Design review of a minibinder against a Nostoc pentapeptide repeat protein

A phenylalanine next to the target's C-terminus is the most distinctive residue of this site, its ring part of a hydrophobic patch bordered by loops and acidic side chains. The target is a pentapeptide repeat-containing protein from Nostoc, possibly one domain of it, and the binder is a 67-residue minibinder. All structures and binding outcomes here come from computation, and none has been measured.

Target sequence: MDAEELLRRYAAGERDFTRVDLEGSNLSGSNLSGSNLSRAQLAWVNLGGADLTGADLTGADLTGADLTGSDLTGADLTGADLTGADLTGNLMDNTLYCNTTLPDGAIIVEATYFD

Starting binder: MMYVILKGGDKEFLVNITRPDEDLILEMLKNGVSAVEILEAHADHLPEEDRKEVAKIILAFYKNGGQ

Structure prediction before any mutation:
């Protein structure tokens, strides 16, 4: 599945994108609020300025992802890998970090809501 | 009171690992002390809520354009 198809399905009301492979795709500025992206392959994806509010990103591979200016409000990043990701300018109110790997490789082991 | 020395670039930081200090943690991050080192230094010496506070400070650093 590519970014164009993903966004077409989303516009048609689909929300289940579990294990989707979008590595390196350009999803900048997209609306993906409430999407189930659990275990998605999102390495090197451009999600800059994207709306990921309430998204399920559990177990997602976000290594090297551009998340600059994205809205992660209420998203679940449990088990997600953000190694090398860029979080500059994010909104992350009530974003859940648990067993989440941070950009420099540090792991937040305990369930932590950013507030 | 327990203290360790953490190094970032050419700077050394004397850190009280029994108490989170937001300004010190942010200064350490800005000078290249890794989040791995900061979390590991505090791991065995803070209650859970204080460990979460350290994690939140690190997340705020990344949000504000930190490395």
């Amino acid at each position: 599945m590519d970014a164009e198809e993903l966004l077409r399905r989303y516009a048609a009301g689909e929300r289940d994108f579990t294990r989707v492979d979008l590595e390196g795709s350009n999803l900048s500025g997209s609306n993906l609020s409430g999407s189930n992206l659990s275990r998605a392959q999102l390495a090197w994806v451009n999600l800059g300025g994207a709306d990921l509010t309430g998204a399920d990103l559990t177990g997602a591979d976000l290594t090297g992802a551009d998340l600059t200016g994205s809205d992660l409000t209420g998203a679940d990043l449990t088990g997600a890998d953000l190694t090398g990701a860029d979080l500059t300018g994010n909104l992350m109110d009530n974003t859940l970090y648990c067993n989440t790997t941070l950009p420099d490789g540090a792991i937040i082991v305990e369930a932590t809501y950013f507030d | 009171m327990m203290y360790v020395i953490l190094k970032g670039g050419d700077k050394e930081f004397l850190v009280n690992i029994t108490r989170p200090d937001e300004d010190l943690i942010l200064e350490m991050l800005k000078n290249g002390v890794s989040a791995v080192e900061i979390l590991e230094a505090h791991a065995d010496h803070l209650p859970e809520e204080d460990r979460k506070e350290v994690a939140k400070i690190i997340l705020a650093f990344y949000k504000n354009g930190g490395q």

In the starting model, the binder's third helix lies across the patch formed by target Y97, L102, I108 and F114, with binder A55 against I108. Its second helix meets target D104 and A106. Each mutant is made from the incumbent, the best design so far, and compared with it. All mutations are in the binder.

Mutant 1. L59->N/A60->M alters neighbors in the third helix: L59 nestles among target Y97, L102, I108 and F114, and A60 rests against F114. Computed binding goes down sharply, and the starting design stays. No reliable bound arrangement emerges. A polar amide probably suits this greasy patch poorly, and methionine may crowd the phenylalanine, but the effects cannot be separated.

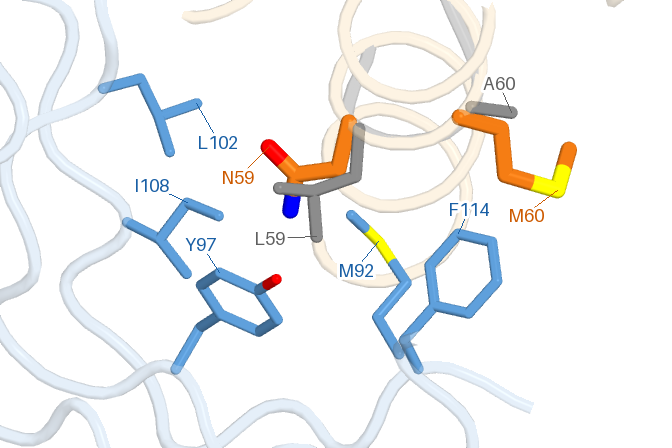
L59->N/A60->M laid onto the earlier pose near target Y97, L102, I108 and F114, with old side chains gray, new ones orange and target residues blue. These views use one predicted model apiece and draw its polar contacts as dashes; a bond that most other predictions lack is treated as absent in the text.

Mutant 2. L6->I/A35->S changes a strand residue with no lasting target contact and a second-helix alanine whose backbone hydrogen-bonds to target D104. The pair is predicted to strengthen binding and becomes the incumbent. S35 keeps the backbone bond and adds one from its hydroxyl to D104, while binder L59 loses touch with target L102. A small donor beside the carboxylate is the likely benefit, although I6 may contribute.

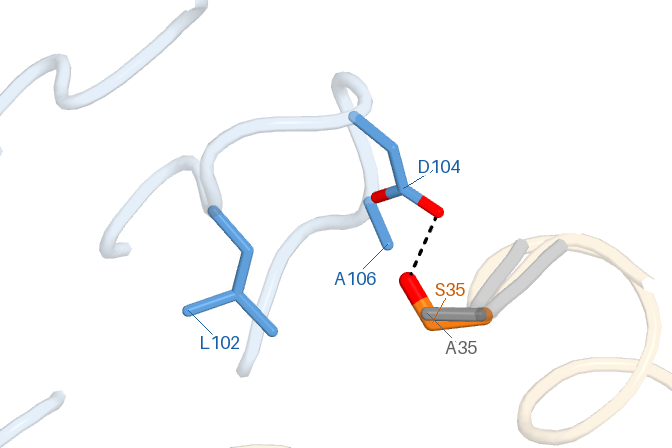
A35->S beside target L102, D104 and A106.

Mutant 3. L39->Y/R51->A replaces a second-helix leucine that grazes target A106 and I107, and a third-helix arginine that forms a salt bridge with target E110. The result is a large predicted loss, with no dependable placement of the binder. Alanine cannot pair with the acid, and tyrosine may be too bulky at the rim; either could be responsible.

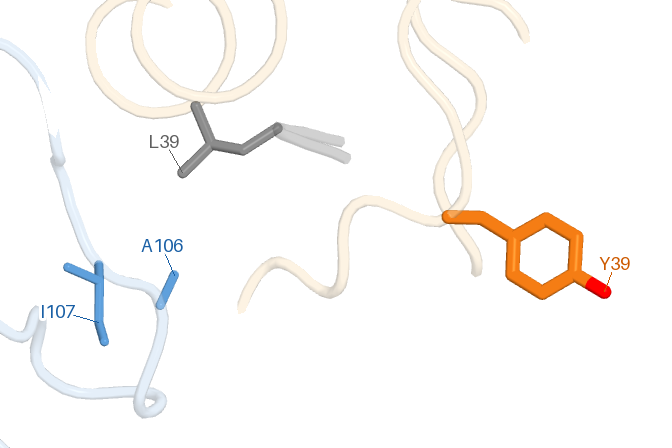
L39->Y laid onto the earlier pose, with target A106 and I107.

Mutant 4. L39->I/Y62->M changes the same rim leucine and a third-helix tyrosine. Y62 lies against target L87, L102, P103 and D104, hydrogen-bonding to both the backbone and side chain of D104. This mutant is predicted to bind far worse, and its position on the target is uncertain. Methionine is hydrophobic but offers neither a flat ring nor a hydroxyl, which plausibly matters more than the conservative change at 39.

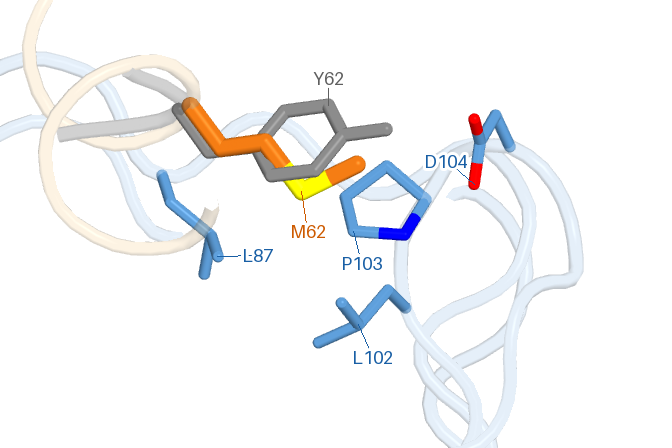
Y62->M superimposed on the earlier pose, with target L87, L102, P103 and D104.

Mutant 5. A60->L/Y62->N enlarges the alanine facing target F114 and shortens the tyrosine lying along the target's D104 loop. Computed binding drops steeply, leaving no trustworthy complex to inspect. Asparagine can donate hydrogen bonds but probably lacks the reach and nonpolar surface of tyrosine. Leucine may also need more room than F114 allows.

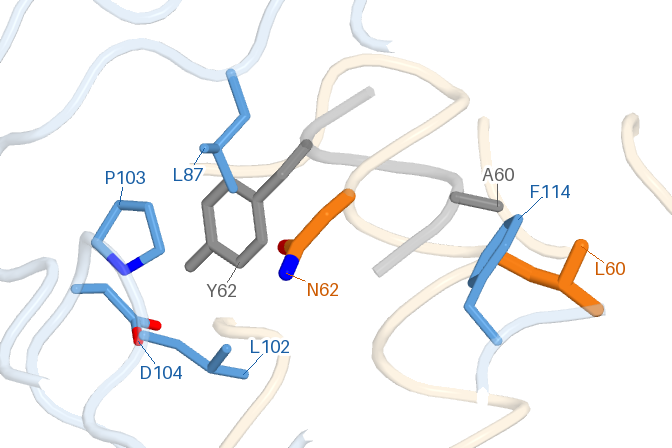
A60->L/Y62->N laid onto the earlier pose, with target L87, P103, D104 and F114.

Mutant 6. L39->Q/K52->A makes the residue skimming target A106 and I107 polar, and removes a third-helix lysine that hydrogen-bonds to the backbone of target A111. The mutations are predicted to weaken binding greatly. The model settles on no clear docking, so loss of the lysine's hold on that strand is only a possible cause.

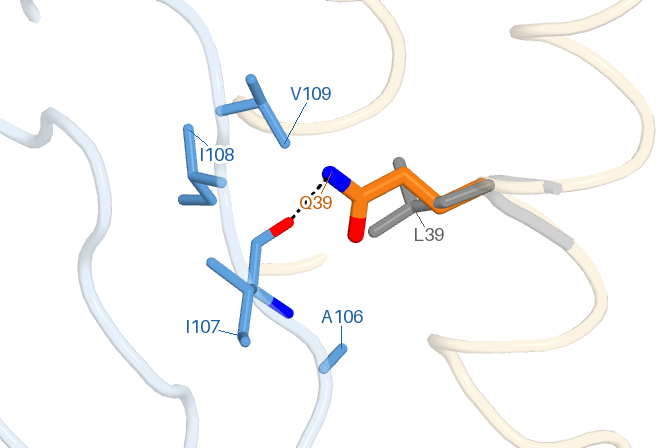
L39->Q near target A106, I107, I108 and V109.

Mutant 7. S35->Y/E48->N replaces the serine bonded to target D104 and a third-helix glutamate close to the like charge of target E110. A large predicted loss follows, without a credible bound structure. Removing the negative charge ought to ease repulsion, so suspicion falls on tyrosine, whose ring may not fit where serine approaches the loop.

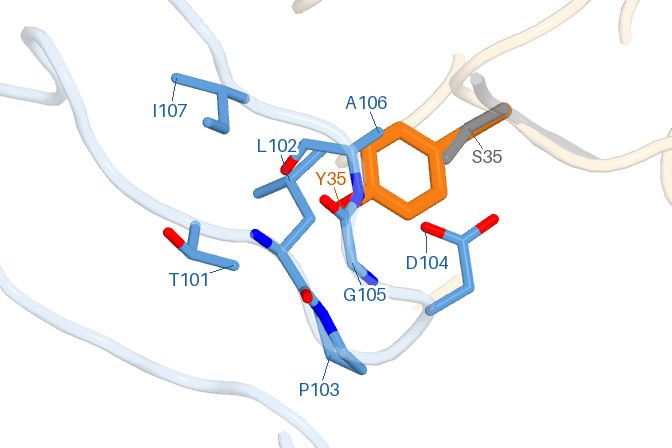
S35->Y laid onto the earlier pose, beside target residues T101 through I107.

Mutant 8. E48->S/L59->V neutralizes the glutamate near target E110 and shrinks the leucine touching target Y97, I108 and F114. Computed binding falls a long way, and the binder cannot be placed with confidence. Valine is nonpolar, but it is shorter than leucine and less favorable in a helix. Position 59 may need reach as well as hydrophobicity, though S48 could share the blame.

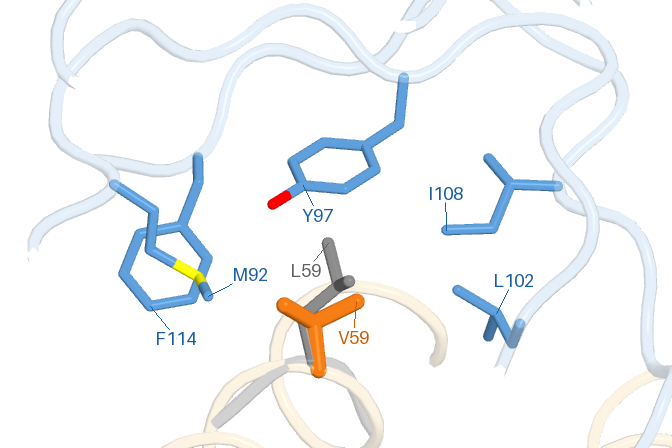
L59->V superimposed on the earlier pose, with target Y97, L102, I108 and F114.

Mutant 9. E22->P/V36->E changes a first-helix residue with no stable target contact and a second-helix valine resting on target A106. This design is predicted to bind better, and both mutations are carried forward. E36 still leans on A106, while binder K63 loses a contact with target F114 present in the previous incumbent. The contacts do not explain the gain; an effect on the binder's own shape is possible.

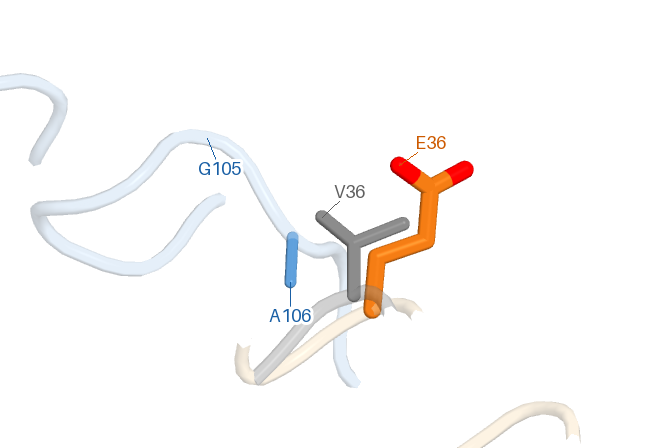
V36->E next to target G105 and A106.

Mutant 10. L39->Q/K63->N alters the leucine brushing target A106 and I107, and a third-helix lysine that hydrogen-bonds to the backbones of target G89 and N90 and lies against M92. Computed binding goes down. N63 preserves those contacts and Q39 gains a hydrogen bond to the backbone of target I107, but binder E36 loses contact with A106. The new bond may not repay the lost packing and the cost of taking an amide out of water.

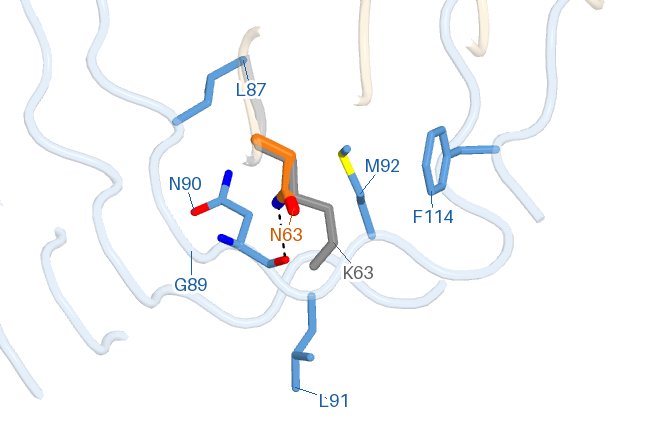
K63->N with target G89, N90, M92 and F114.

Mutant 11. M2->S/S35->A changes a loop residue that makes no persistent target contact and removes the hydroxyl bonded to target D104. The predicted loss is large. A35 retains only its backbone bond, and although binder Y62 regains a bond to the D104 backbone, which the incumbent lacks, this apparently does not compensate. The result agrees with mutant 2 in pointing to the serine hydroxyl, though neither isolates it.

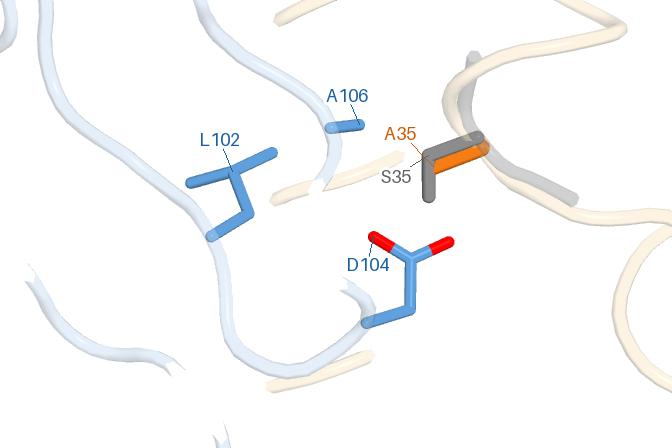
S35->A beside target L102, D104 and A106.

Mutant 12. E48->V/R51->S removes both binder charges facing target E110, the repelling glutamate and the salt-bridging arginine. Together they are predicted to diminish binding. V48 makes only glancing contact with E110, and S51 has no consistent partner. The salt bridge seems to be worth more than any relief from repulsion, although both replacements could also make the helix less stable.

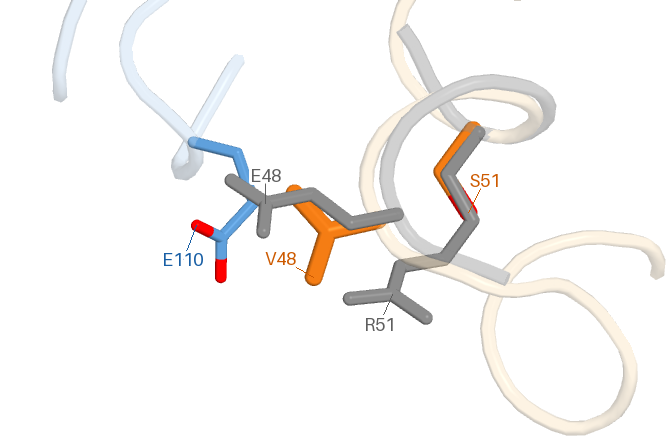
E48->V/R51->S with target E110.

Mutant 13. E36->F/K56->A replaces the glutamate against target A106 and a third-helix lysine that lies along target T112 and pairs with D115. Computed binding goes down heavily, and no convincing complex results. Alanine gives up both the lysine's long aliphatic stem and its charge, a plausible cost at an acidic site. A bulky ring at 36 may add to it.

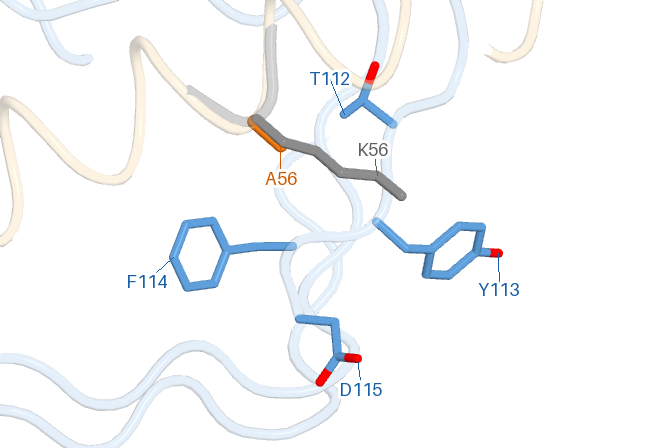
K56->A laid onto the earlier pose, with target T112, Y113, F114 and D115.

Mutant 14. E48->I/Y62->A changes the glutamate near target E110 and truncates the tyrosine that covers target L87, L102 and P103 and bonds to D104. The mutant is predicted to bind much worse, with its docking unresolved. Alanine would leave that surface uncovered. Methionine, asparagine and alanine at 62 all accompany large losses, suggesting a need for tyrosine, though each comes with another mutation.

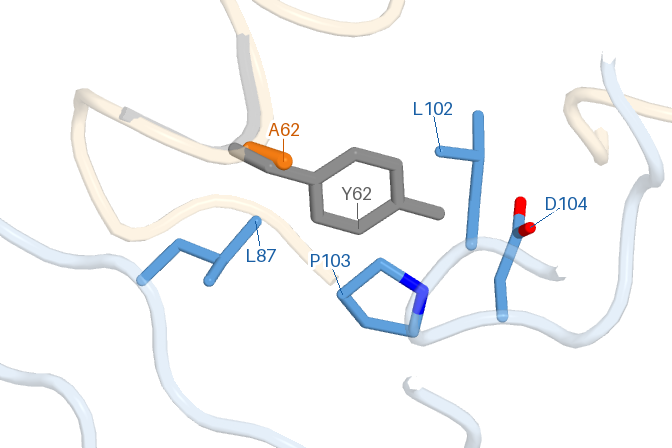
Y62->A superimposed on the earlier pose, with target L87, L102, P103 and D104.

Mutant 15. R19->V/P47->S changes two loop residues, neither in regular contact with the target. The pair is predicted to boost binding and becomes the incumbent. Neither new residue engages the target, but binder K63 recovers its contact with target F114. Position 47 immediately precedes the third helix, so replacing proline might adjust how that helix sits; the cause could equally lie with V19.

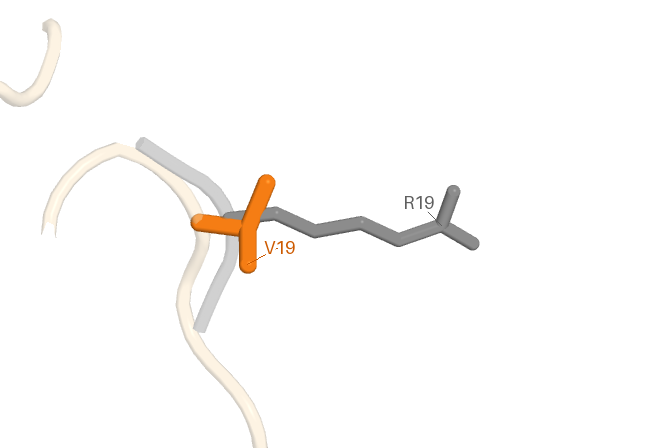
R19->V, with no target residue near enough to be drawn.

Mutant 16. S35->A/K63->A trims the serine bonded to target D104 and the lysine touching target G89, N90, M92 and F114. Computed binding declines sharply. Both alanines keep their own backbone hydrogen bonds, to D104 and G89 respectively, and binder Y62 gains one to the D104 backbone. The side-chain contacts at 35 and 63 vanish, which probably explains the loss. Since mutant 11 also suffers badly with A35, the share due to A63 is unclear.

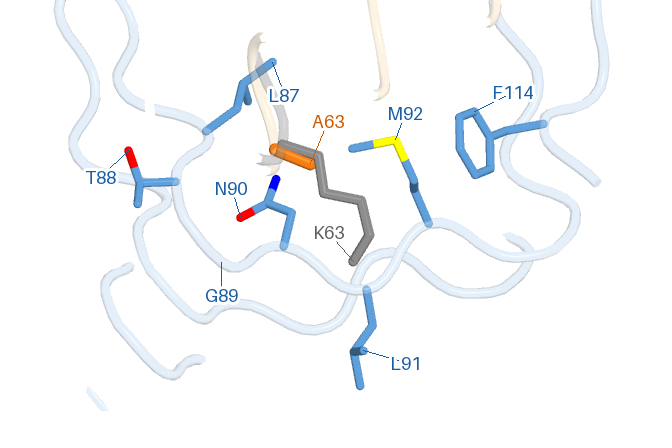
K63->A beside target residues L87 through M92 and F114.

Mutant 17. E36->D/R51->K preserves both charges while shortening the side chains that meet target A106 and E110. The outcome is a predicted loss. D36 still touches A106, and K51 lies against E110 and keeps the salt bridge, but binder K52 loses its bond to the target A111 backbone. Side-chain length and shape may help hold the third helix in position, beyond what charge alone achieves.

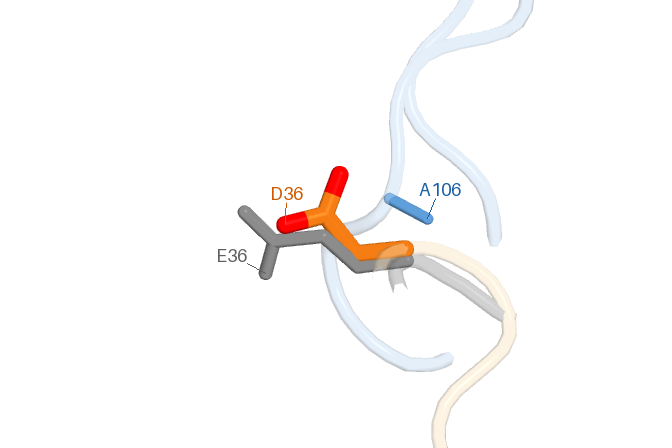
E36->D next to target A106.

Mutant 18. L59->G/A60->I removes the side chain seated among target Y97, I108 and F114 and enlarges the alanine against F114. These changes are predicted to weaken binding severely, and the model finds no secure placement. Glycine would leave a cavity and loosen the helix, and a branched neighbor pointing in a different direction is unlikely to fill the gap.

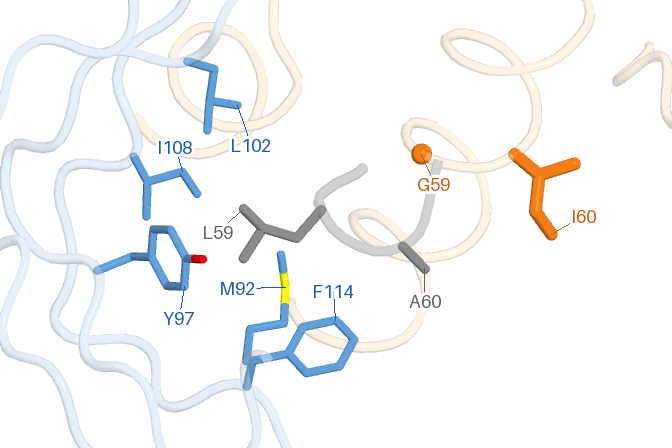
L59->G/A60->I laid onto the earlier pose, with target Y97, L102, I108 and F114.

The best design overall is mutant 15, which carries L6->I/R19->V/E22->P/A35->S/V36->E/P47->S. It is predicted to bind far better than the start, and its interface is modelled with confidence.

Final binder: MMYVIIKGGDKEFLVNITVPDPDLILEMLKNGVSSEEILEAHADHLSEEDRKEVAKIILAFYKNGGQ

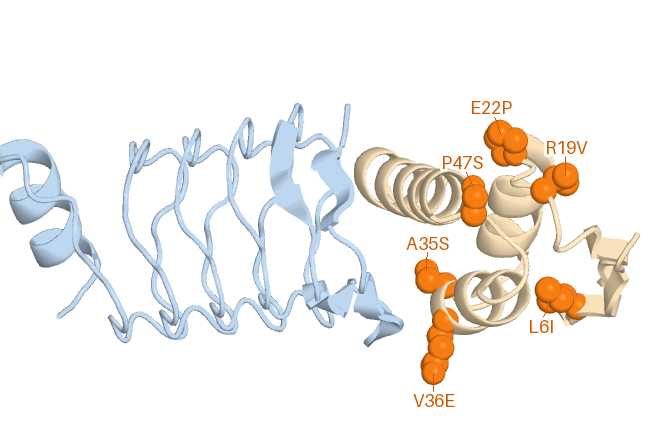
The whole final complex, with the target pale blue, the binder pale orange and side chains that differ from the start as orange spheres.

The predictions favor a helix that fits closely over the target's hydrophobic patch. Binder position 59 suits a leucine reaching target Y97, I108 and F114, flanked by alanines at 55, which is untested, and 60. Position 62 suits a tyrosine, with its ring against target L87 and P103 and its hydroxyl at D104. That same aspartate favors a small hydrogen-bond donor, serine, at binder position 35.

Around this center, the models prefer long, positive binder side chains: R51 for target E110, K56 for D115, K52 for the A111 backbone, and K63 for the N90 backbone and the surfaces of M92 and F114. Glutamate is accommodated at binder position 36, and changes away from the interface can also improve computed binding.

Because every mutant carries two mutations, these preferences for single positions remain inferences. The predictions argue against shrinking binder L59 or Y62, adding bulk at 35 or 60, and stripping the serine hydroxyl or the basic side chains. No mutant that alters L39 or E48 gains, but each also changes another contact residue, so those two positions remain open.